# Designing an antibody Fv against a Rha family transcriptional regulator

Target, a Rha family transcriptional regulator: MKNPFEKLVEHFGSQNATAAALGVKQGTVSGWVRGVHGMAAEVAMRAEIVTNGEIKARDLRPSIPGHAA

Starting Fv, with each chain numbered sequentially: VH: QVQLQQSGAELVRPGASVTLSCKASGYNVNKLYYHWVKQTPVHGLEWIGTISPELGFIAYNQKFKGKAILTAGKSSSTAYMELRSLTSEDSAVYYCTGSYLYLNYWGQGTLVTVSA VL: DVVMTQTPLSLPVSLGDQASISCRSSQSDPDAKLWLGLHWYLQKPGQSPNLLIYKASNRASGVPDRFSGSGSGTDFTLKISRVEAEDLGVYFCSQQFTLPLTFGGGTKLEIK

Predicted complex (target, then binder):
């Protein structure tokens, strides 16, 4: 099962491209993929906007209210 | 499909505020994202911000933060944008757009004219 | 902010001609899939923008196959293989791969 951060990186093409799209540093993206850090709720929601809903904010940060799981 | 109906043209004085509305109708509109876009001859199309009523999420273009305030009525399928402290630079056509996957539904636009 | 530069600003053509419109992104990450957020819109006189092409090359519903989009890296092109009178208006590219969302300055397609 591919974790949602790996899907996010695959969507944008690289960790550097993901960082640029979401306004964070590449090291932050690496930390998400490796499970060292969680994603901030605001960043998760930006990700949903710029992926046009293909990647859901709740999948990146499960504490976000909204769609039923 | 989805239709977006915007409120009518506004003629307002400098320093006032105005609230524009955008009512969605059609399939599955309760999950719609609403975006607001400003159009002027000088600056072209500028994204103002996005609101997701289902998620309770709002993102602003930093340029418009404090100028525009986005709200929405989830049960009424209506998005709102308040423009505060109006100046002549706020005179424009304002569009609401909606998306599930990409910006593909556009309202008809609302002309705002700010004159003394 | 990512700047989207369109050329030309005005494009006079005869009916039946091919038209080509360029859009370049100031975002230059060589690994980025910029095409995922690259979309084209047509605004006909007196109307709202309407989506023509999404994700660089996919035609929106109801868009004739004489419209095609292409591009890689930072350079994107919209082509109309045989211009018809209904194609008149202003064409915009947009980037929707990072916030703030931004639009190109527009290309006015007009018949000679």
């Amino acid at each position: 099962m591919k974790n949602p951060f790996e899907k996010l990186v695959e969507h944008f093409g690289s960790q550097n491209a993901t960082a640029a799209a979401l306004g964070v540093k590449q090291g932050t993206v690496s930390g998400w993929v490796r499970g060292v850090h969680g994603m901030a709720a605001e960043v998760a929601m930006r990700a949903e906007i710029v992926t046009n809903g293909e990647i859901k904010a709740r999948d990146l940060r499960p504490s976000i209210p909204g769609h039923a799981a | 499909q989805v239709q977006l109906q915007q409120s009518g043209a506004e003629l307002v004085r400098p320093g006032a505020s105005v609230t524009l509305s955008c009512k969605a109708s059609g399939y599955n509109v309760n999950k719609l994202y609403y975006h607001w876009v400003k159009q002027t001859p000088v600056h072209g199309l500028e994204w103002i911000g996005t609101i997701s009523p289902e998620l309770g999420f709002i993102a602003y273009n930093q340029k418009f933060k404090g100028k525009a305030i986005l709200t929405a009525g989830k049960s009424s399928s209506t998005a709102y944008m308040e423009l505060r402290s109006l100046t002549s630079e706020d005179s424009a056509v304002y569009y609401c757009t909606g998306s599930y996957l990409y910006l593909n539904y556009w309202g008809q636009g609302t002309l705002v004219t700010v004159s003394a | 902010d990512v700047v989207m530069t369109q050329t030309p600003l005005s494009l006079p053509v005869s009916l039946g001609d091919q038209a080509s419109i360029s859009c370049r992104s100031s975002q230059s990450d060589p690994d980025a899939k910029l095409w995922l957020g690259l979309h084209w819109y047509l605004q006909k006189p007196g109307q709202s923008p309407n989506l023509l092409i999404y994700k660089a090359s996919n035609r929106a519903s109801g868009v004739p196959d004489r419209f095609s989009g292409s591009g890689s890296g930072t350079d994107f092109t919209l082509k109309i293989s045989r211009v018809e009178a209904e194609d008149l208006g202003v064409y915009f590219c947009s980037q929707q791969f990072t916030l703030p969302l931004t639009f190109g300055g527009g290309t006015k397609l007009e018949i000679k």

Every structure and outcome described here came from prediction, and none from measurement.

## Step 1. VH Leu55 and VL Leu99

The replacements VH p.Leu55Asn and VL p.Leu99Trp together scored far below the starting design, which remained the reference. No reliable complex could be modelled. VH Leu55, in CDR-H2, had only grazed the target, while VL Leu99, in CDR-L3, had rested against target Arg46 and Val50. A bulky indole may have crowded that helix, although the asparagine could also have been responsible.

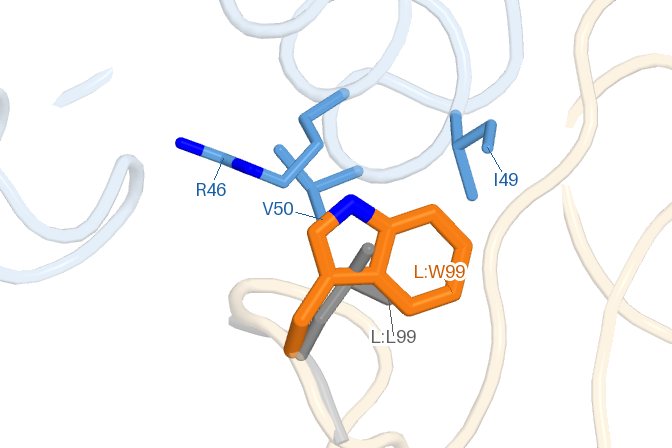
VL p.Leu99Trp laid onto the reference pose near target Arg46, Ile49 and Val50, with the old side chain gray, the new one orange and target residues blue. These views use one predicted model apiece and draw its polar contacts as dashes; only those that persist from model to model count as bonds in the text.

## Step 2. VH Phe57

VH p.Phe57Tyr was predicted to be very harmful and was discarded. The CDR-H2 phenylalanine had lain against target Glu42, Met45 and Ile49, but tyrosine gave no credible binding pose. Since the two differ only by a hydroxyl, this largely nonpolar site probably lacked either room or a partner for it.

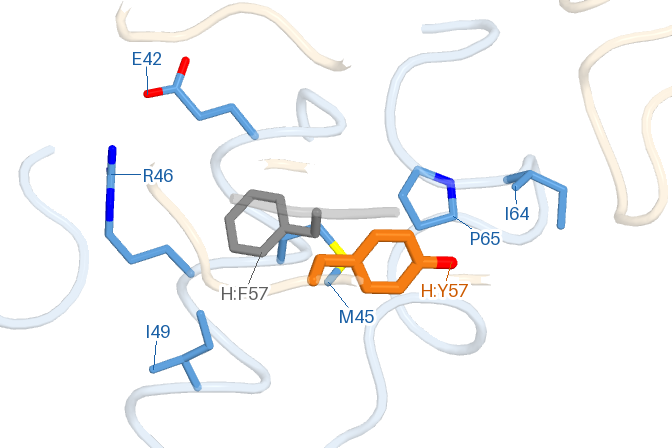
VH p.Phe57Tyr with target Glu42, Met45, Arg46 and Ile49.

## Step 3. CDR-H3 and CDR-L3

Combining VH p.Ser99Arg and p.Leu103Phe with VL p.Gln96Arg and p.Thr98Gly was expected to enhance affinity, and the variant became the reference.

VL Gln96 had merely brushed target Val50. The longer, charged arginine hydrogen-bonded to the backbone of target Val50 and Thr51 and formed a salt bridge with target Glu54. VH Arg99 leaned on target Asn52, VH Phe103 made no lasting contact, and VL Gly98 gave up threonine's hydrogen bonds to the backbone of target Ala20 and Ala21. Target Asn52 also gained contacts with VH Tyr33 and His35, while losing some with VH Leu101 and Tyr102. VL Arg96 was a plausible contributor, but no replacement was tested alone.

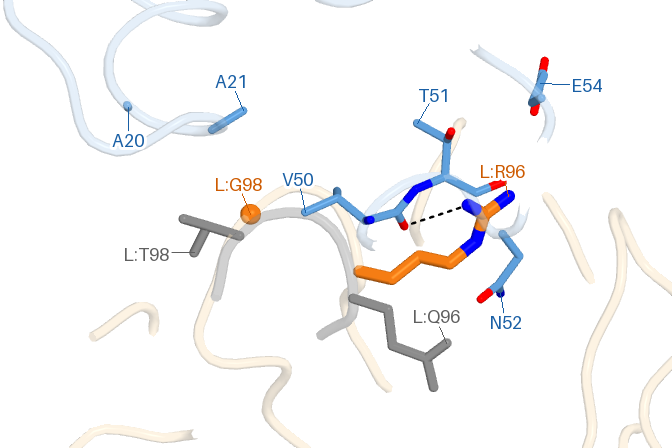
VL p.Gln96Arg and p.Thr98Gly with target Ala20, Ala21, Val50, Thr51, Asn52 and Glu54.

## Step 4. VL Leu34

With VL p.Leu34Pro, the design scored far below the reference and was dropped. This CDR-L1 leucine had no persistent target contact, yet the variant could not be placed reliably. Proline restricts the backbone and removes an amide hydrogen, so it may have distorted the loop that presented VL Lys33 and Leu36 to the target.

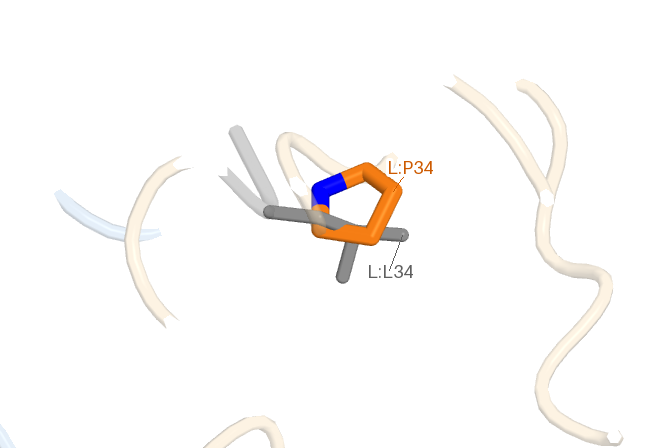
VL p.Leu34Pro, with no target residue near enough to be drawn.

## Step 5. VH Lys31

The charge reversal VH p.Lys31Glu was expected to reduce affinity and was not kept. In CDR-H1, lysine and glutamate alike only skimmed target His67, so direct contacts did not explain the decline. Longer-range repulsion from acidic target residues was one possibility.

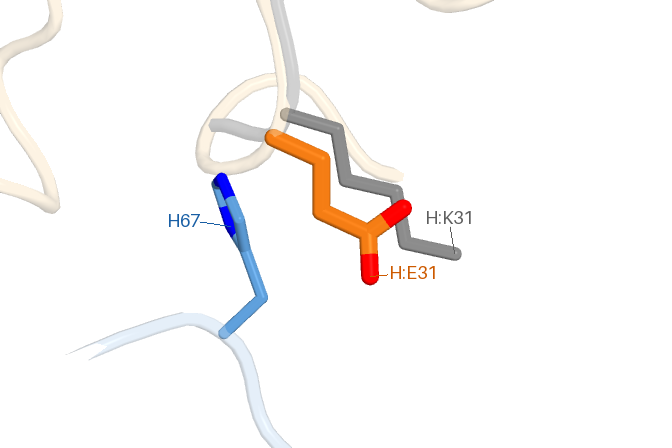
VH p.Lys31Glu beside target His67.

## Step 6. VL Asp31

VL p.Asp31Asn was predicted to be strongly harmful, leaving the reference unchanged. The CDR-L1 aspartate had sat against target Ser14, whereas asparagine yielded no dependable complex. The replacement preserved size while exchanging a carboxylate for an amide, and the modest original contact did not account for so large an effect.

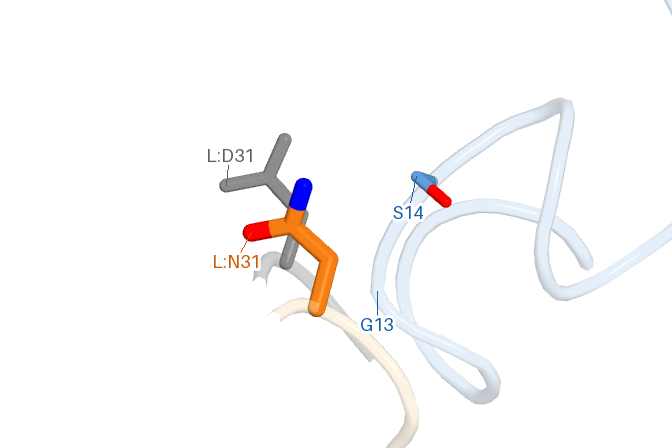
VL p.Asp31Asn beside target Gly13 and Ser14.

## Step 7. VH Tyr33, Thr50 and Ser52, and VL Asp29

A variant carrying VH p.Tyr33Lys, p.Thr50Arg and p.Ser52Arg plus VL p.Asp29Glu scored far below the reference and was rejected. Its position on the target was uncertain.

VH Tyr33 had hydrogen-bonded to target Glu48 and spread its ring across target Glu48, Ile49, Asn52 and Gly53. VH Thr50 had touched target Ile49, with VH Ser52 close by, and VL Asp29 had hydrogen-bonded to target Ser14 and the Ala17 backbone. Crowding long cationic side chains around an isoleucine was probably unfavorable, though the individual effects could not be separated.

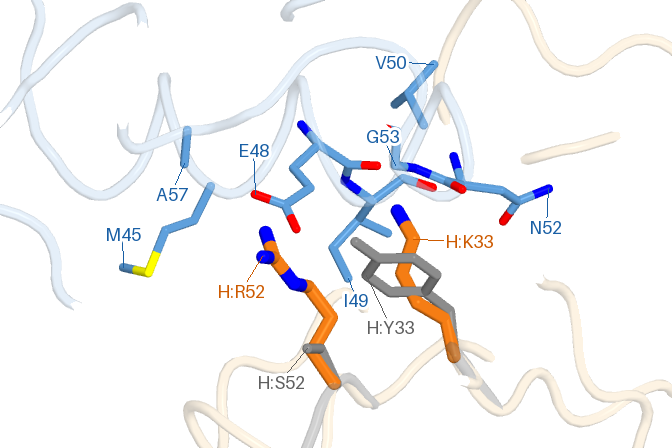
VH p.Tyr33Lys and p.Ser52Arg laid onto the reference pose near target Glu48, Ile49, Asn52 and Gly53.

## Step 8. VH Tyr33 and Thr50, and VL Ala32 and Gly98

VH p.Tyr33Asn and p.Thr50Pro, made with VL p.Ala32Asp and p.Gly98Phe, were expected to reduce affinity sharply and were abandoned. Again, no trustworthy pose emerged. Asparagine lacked the reach and broad surface of VH Tyr33, and proline could have disturbed the strand beside target Ile49. The VL replacements added charge near target Phe12 and Ala17, and bulk near target Ala21 and Val50, where contact had been faint. Any of these might have contributed.

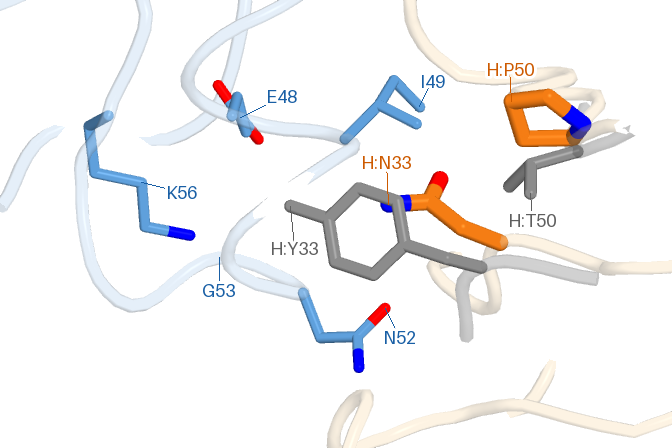
VH p.Tyr33Asn and p.Thr50Pro laid onto the reference pose near target Glu48, Ile49 and Asn52.

## Step 9. VH Tyr102 and Phe103

The pair VH p.Tyr102Asn and p.Phe103Ser was predicted to be helpful and was carried into a new reference. VH Tyr102 had hydrogen-bonded to target Glu54, which asparagine hardly reached, and neither residue at VH 103 engaged the target steadily. VL Asp31 also lost its packing against target Ser14, as did VL Phe97 against target Phe12 and Ala17. The contacts therefore did not explain the gain. Smaller side chains may have let CDR-H3 settle more comfortably.

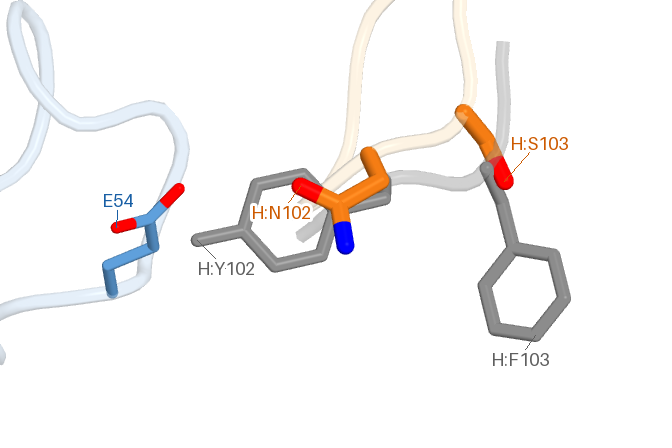
VH p.Tyr102Asn and p.Phe103Ser with target Glu54.

## Step 10. VL Asp31

VL p.Asp31Ser was predicted to be harmless but brought no clear benefit, so aspartate stayed. Serine hydrogen-bonded to target Ser14, where aspartate had by now made only glancing contact, and VH Tyr100 gained a hydrogen bond to target Lys56. Negative charge thus appeared dispensable here, at least in this reference, and the result with asparagine in step 6 remained unexplained.

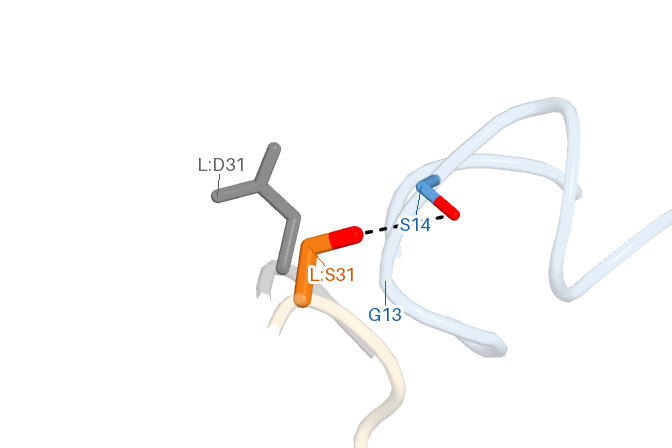
VL p.Asp31Ser beside target Gly13 and Ser14.

## Step 11. VH Arg99, and VL Leu36, Phe97 and Gly98

Introducing VH p.Arg99Lys with VL p.Leu36Phe, p.Phe97Leu and p.Gly98Asp gave a design that scored far below the reference and was set aside. VH Lys99 still met target Asn52, and VL Phe36 still met target His11. However, VL Leu97 lay against target Phe12 instead of making the earlier backbone hydrogen bond with target Ala21, and VL Asp98 put a charge near target Ala20 and Ala21 without an evident partner. The whole pose shifted, suggesting that the altered CDR-L3 may have seated differently.

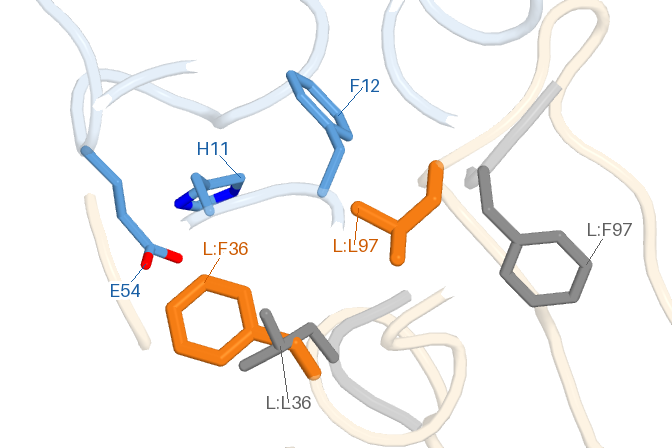
VL p.Phe97Leu and p.Leu36Phe with target His11, Phe12 and Glu54.

## Step 12. VH Leu101 and CDR-L1

A large drop in affinity was predicted for VH p.Leu101Lys combined with VL p.Asp29Asn, p.Asp31Gly and p.Ala32Ser, and none was retained. VH Leu101 had formed a backbone hydrogen bond with target Asn52 and covered target Gly53 and Glu54; lysine kept only a slight touch on Asn52. VH Tyr33 and His35 also lost contacts with this loop, although VL Arg96 gained one.

In CDR-L1, VL Asn29 rested on target Ala17 without aspartate's hydrogen bond to target Ser14, while VL positions 31 and 32 stayed peripheral. The loosened hold on the Asn52 loop seemed the likelier cause.

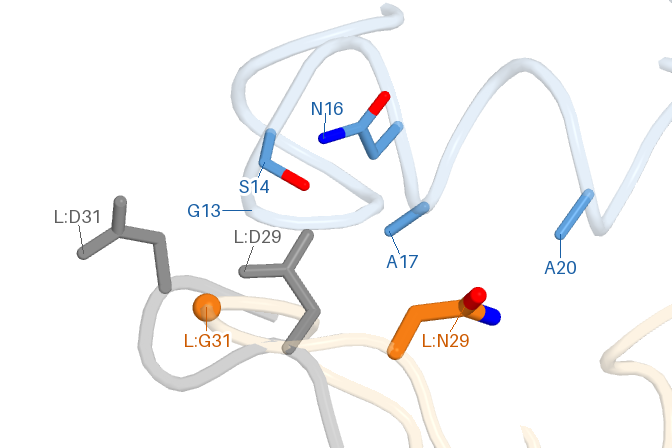
VL p.Asp29Asn and p.Asp31Gly with target Gly13, Ser14 and Ala17.

## Step 13. VL Gly98

On its own, VL p.Gly98Leu scored far below the reference, so glycine was kept. Leucine packed against target Ala20 and Ala21, which glycine had scarcely reached, and VL Arg96 gained contact with target Asn52. Meanwhile, VH Leu101 lost its backbone hydrogen bond and its packing on the target Asn52–Glu54 loop. Added bulk apparently nudged the Fv, buying local contact at a greater cost elsewhere. The variants with phenylalanine and aspartate here were consistent with limited room.

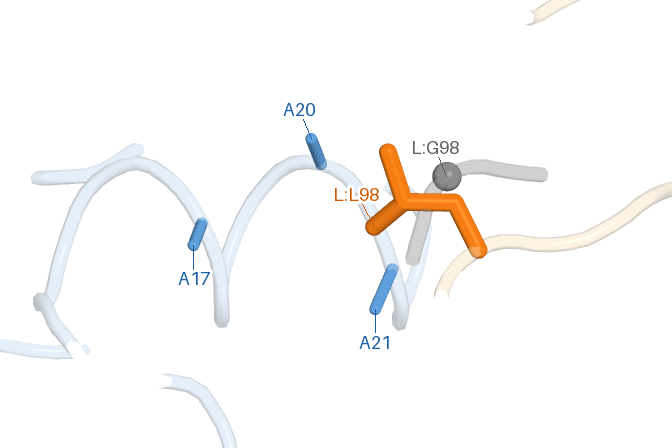
VL p.Gly98Leu with target Ala17, Ala20 and Ala21.

## Step 14. VH Lys31 and Leu101

Together, VH p.Lys31Glu and p.Leu101Lys were predicted to be severely harmful and were not adopted. Neither residue at VH 31 held a stable contact. VH Lys101 again surrendered leucine's grip on target Asn52, Gly53 and Glu54. VH Tyr33 and His35 lost contacts with target Asn52, and VH Leu55 with target Met45. The resemblance to step 12 implicated the lysine, despite the nearby acidic target Glu54, but VH Glu31 had already been unfavorable alone.

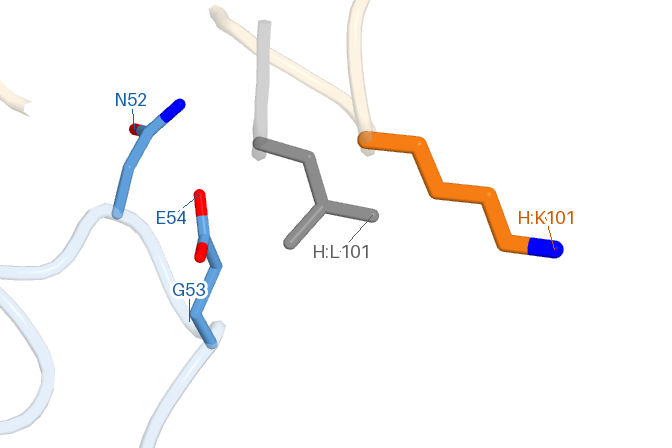
VH p.Leu101Lys with target Asn52, Gly53 and Glu54.

## Step 15. VH Arg99

The reversion VH p.Arg99Ser scored above the reference and took its place. Arginine had simply leaned on target Asn52, whereas the small serine hydroxyl hydrogen-bonded to it. VH Leu101 added backbone hydrogen bonding to the same residue, VH Tyr100 bonded to target Lys56, and VL Arg96 to the backbone of target Ile49. The bond from VH His35 to target Asn52 and the salt bridge from VL Arg96 to target Glu54 were lost.

Serine probably allowed a closer fit around the asparagine. The result also suggested that the gain in step 3 had come from its other replacements.

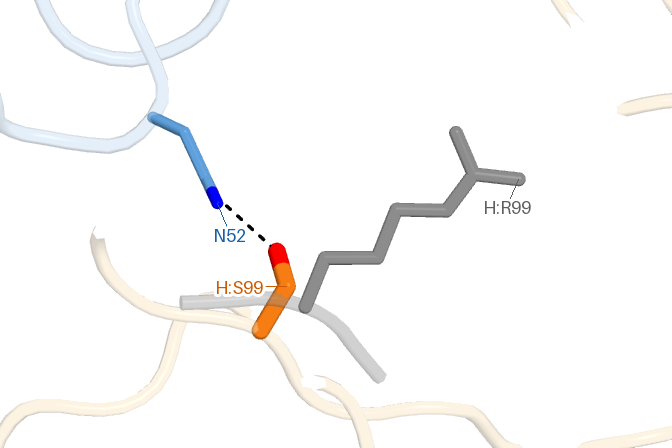
VH p.Arg99Ser beside target Asn52.

## Step 16. VH Glu54 and Leu55

VH p.Glu54Tyr with p.Leu55Asn was expected to reduce affinity greatly, and the reference stood. VH Tyr54 lay against target His67, which glutamate had only brushed. VH Asn55 hydrogen-bonded to target Glu48 but gave up leucine's packing against target Met45 and Glu48. VH Phe57 left target Glu42 for Glu48, Ala57 and Ile64. The new contacts seemingly failed to compensate for the lost nonpolar cover and the repositioned ring.

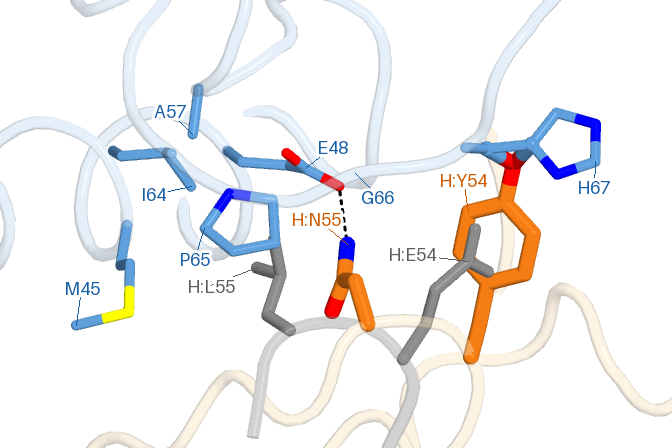
VH p.Leu55Asn and p.Glu54Tyr with target Met45, Glu48, Ala57, Ile64 and His67.

## Step 17. VH Tyr33, Glu54 and Ser99, and VL Leu99

The combination of VH p.Tyr33Arg, p.Glu54Leu and p.Ser99Leu with VL p.Leu99Arg scored far below the reference and was discarded. No convincing complex was obtained. It removed the VH Tyr33 ring from target Glu48 and the VH Ser99 hydroxyl from target Asn52, and it replaced a leucine beside target Arg46 and Val50 with a potentially repelled cation. VH Glu54 had been marginal, so the other three replacements were the likelier causes.

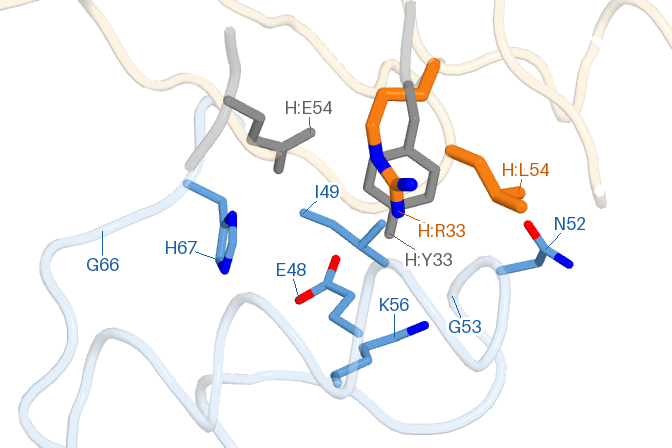
VH p.Tyr33Arg and p.Glu54Leu with target Glu48, Ile49, Asn52 and His67.

## Step 18. VH Thr50, Phe57 and Ser99, and VL Leu36

VH p.Thr50Ile, p.Phe57Thr and p.Ser99Ala, together with VL p.Leu36Phe, were predicted to be harmful and were not carried forward. VH Ile50 and VL Phe36 preserved contact with target Ile49 and His11, respectively. The shorter VH Thr57 reached target Met45 but no longer Glu42 or Ile49, and VH Ala99 could not hydrogen-bond to target Asn52 through its side chain. VL Arg96 traded its bond to the target Ile49 backbone for a salt bridge with target Glu54, and VH Glu54 gained contact with target His67. The missing ring and hydroxyl plausibly outweighed these gains.

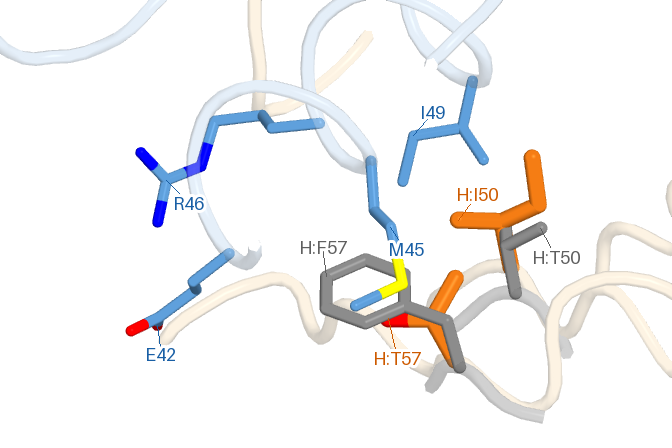
VH p.Phe57Thr and p.Thr50Ile with target Glu42, Met45, Arg46 and Ile49.

## The final design and what the predictions favored

The best design was the reference from step 15: VH: QVQLQQSGAELVRPGASVTLSCKASGYNVNKLYYHWVKQTPVHGLEWIGTISPELGFIAYNQKFKGKAILTAGKSSSTAYMELRSLTSEDSAVYYCTGSYLNSNYWGQGTLVTVSA VL: DVVMTQTPLSLPVSLGDQASISCRSSQSDPDAKLWLGLHWYLQKPGQSPNLLIYKASNRASGVPDRFSGSGSGTDFTLKISRVEAEDLGVYFCSQRFGLPLTFGGGTKLEIK

It scored far above the starting Fv and had a confidently modelled interface. Its net replacements were VH p.Tyr102Asn and p.Leu103Ser, and VL p.Gln96Arg and p.Thr98Gly.

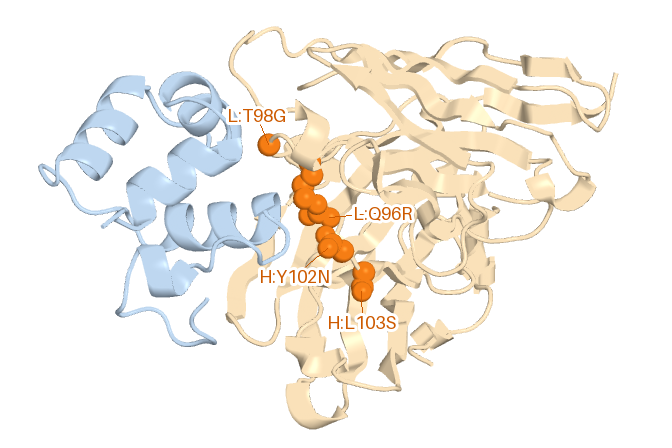
The final complex, with the target pale blue, the Fv pale orange and side chains that differ from the start as orange spheres.

Along the target helix from Glu42 to Val50, the predictions favored close, mostly nonpolar packing: phenylalanine at VH 57, leucine at VH 55 and VL 99, and a compact threonine at VH 50. Tyrosine at VH 33 supplied both a broad ring and a hydrogen bond to target Glu48.

Around target Asn52, they favored a small hydroxyl at VH 99, leucine with its backbone hydrogen bonds at VH 101, and arginine at VL 96 reaching the target backbone. VH Tyr100 and VL Lys55 engaged target Lys56 and Glu54, respectively, while small polar residues suited VH 102 and 103 as a pair. CDR-L1 held target Glu10 to Ala17 through VL Asp29, Lys33 and Leu36.

As single replacements, the predictions disfavored tyrosine at VH 57, glutamate at VH 31, leucine at VL 98, proline at VL 34 and asparagine at VL 31. Combined replacements argued, less decisively, against losing VH Tyr33 or putting lysine at VH 101. Added contacts did not pay when they came with a disturbed fit on the target helix or the Asn52 loop.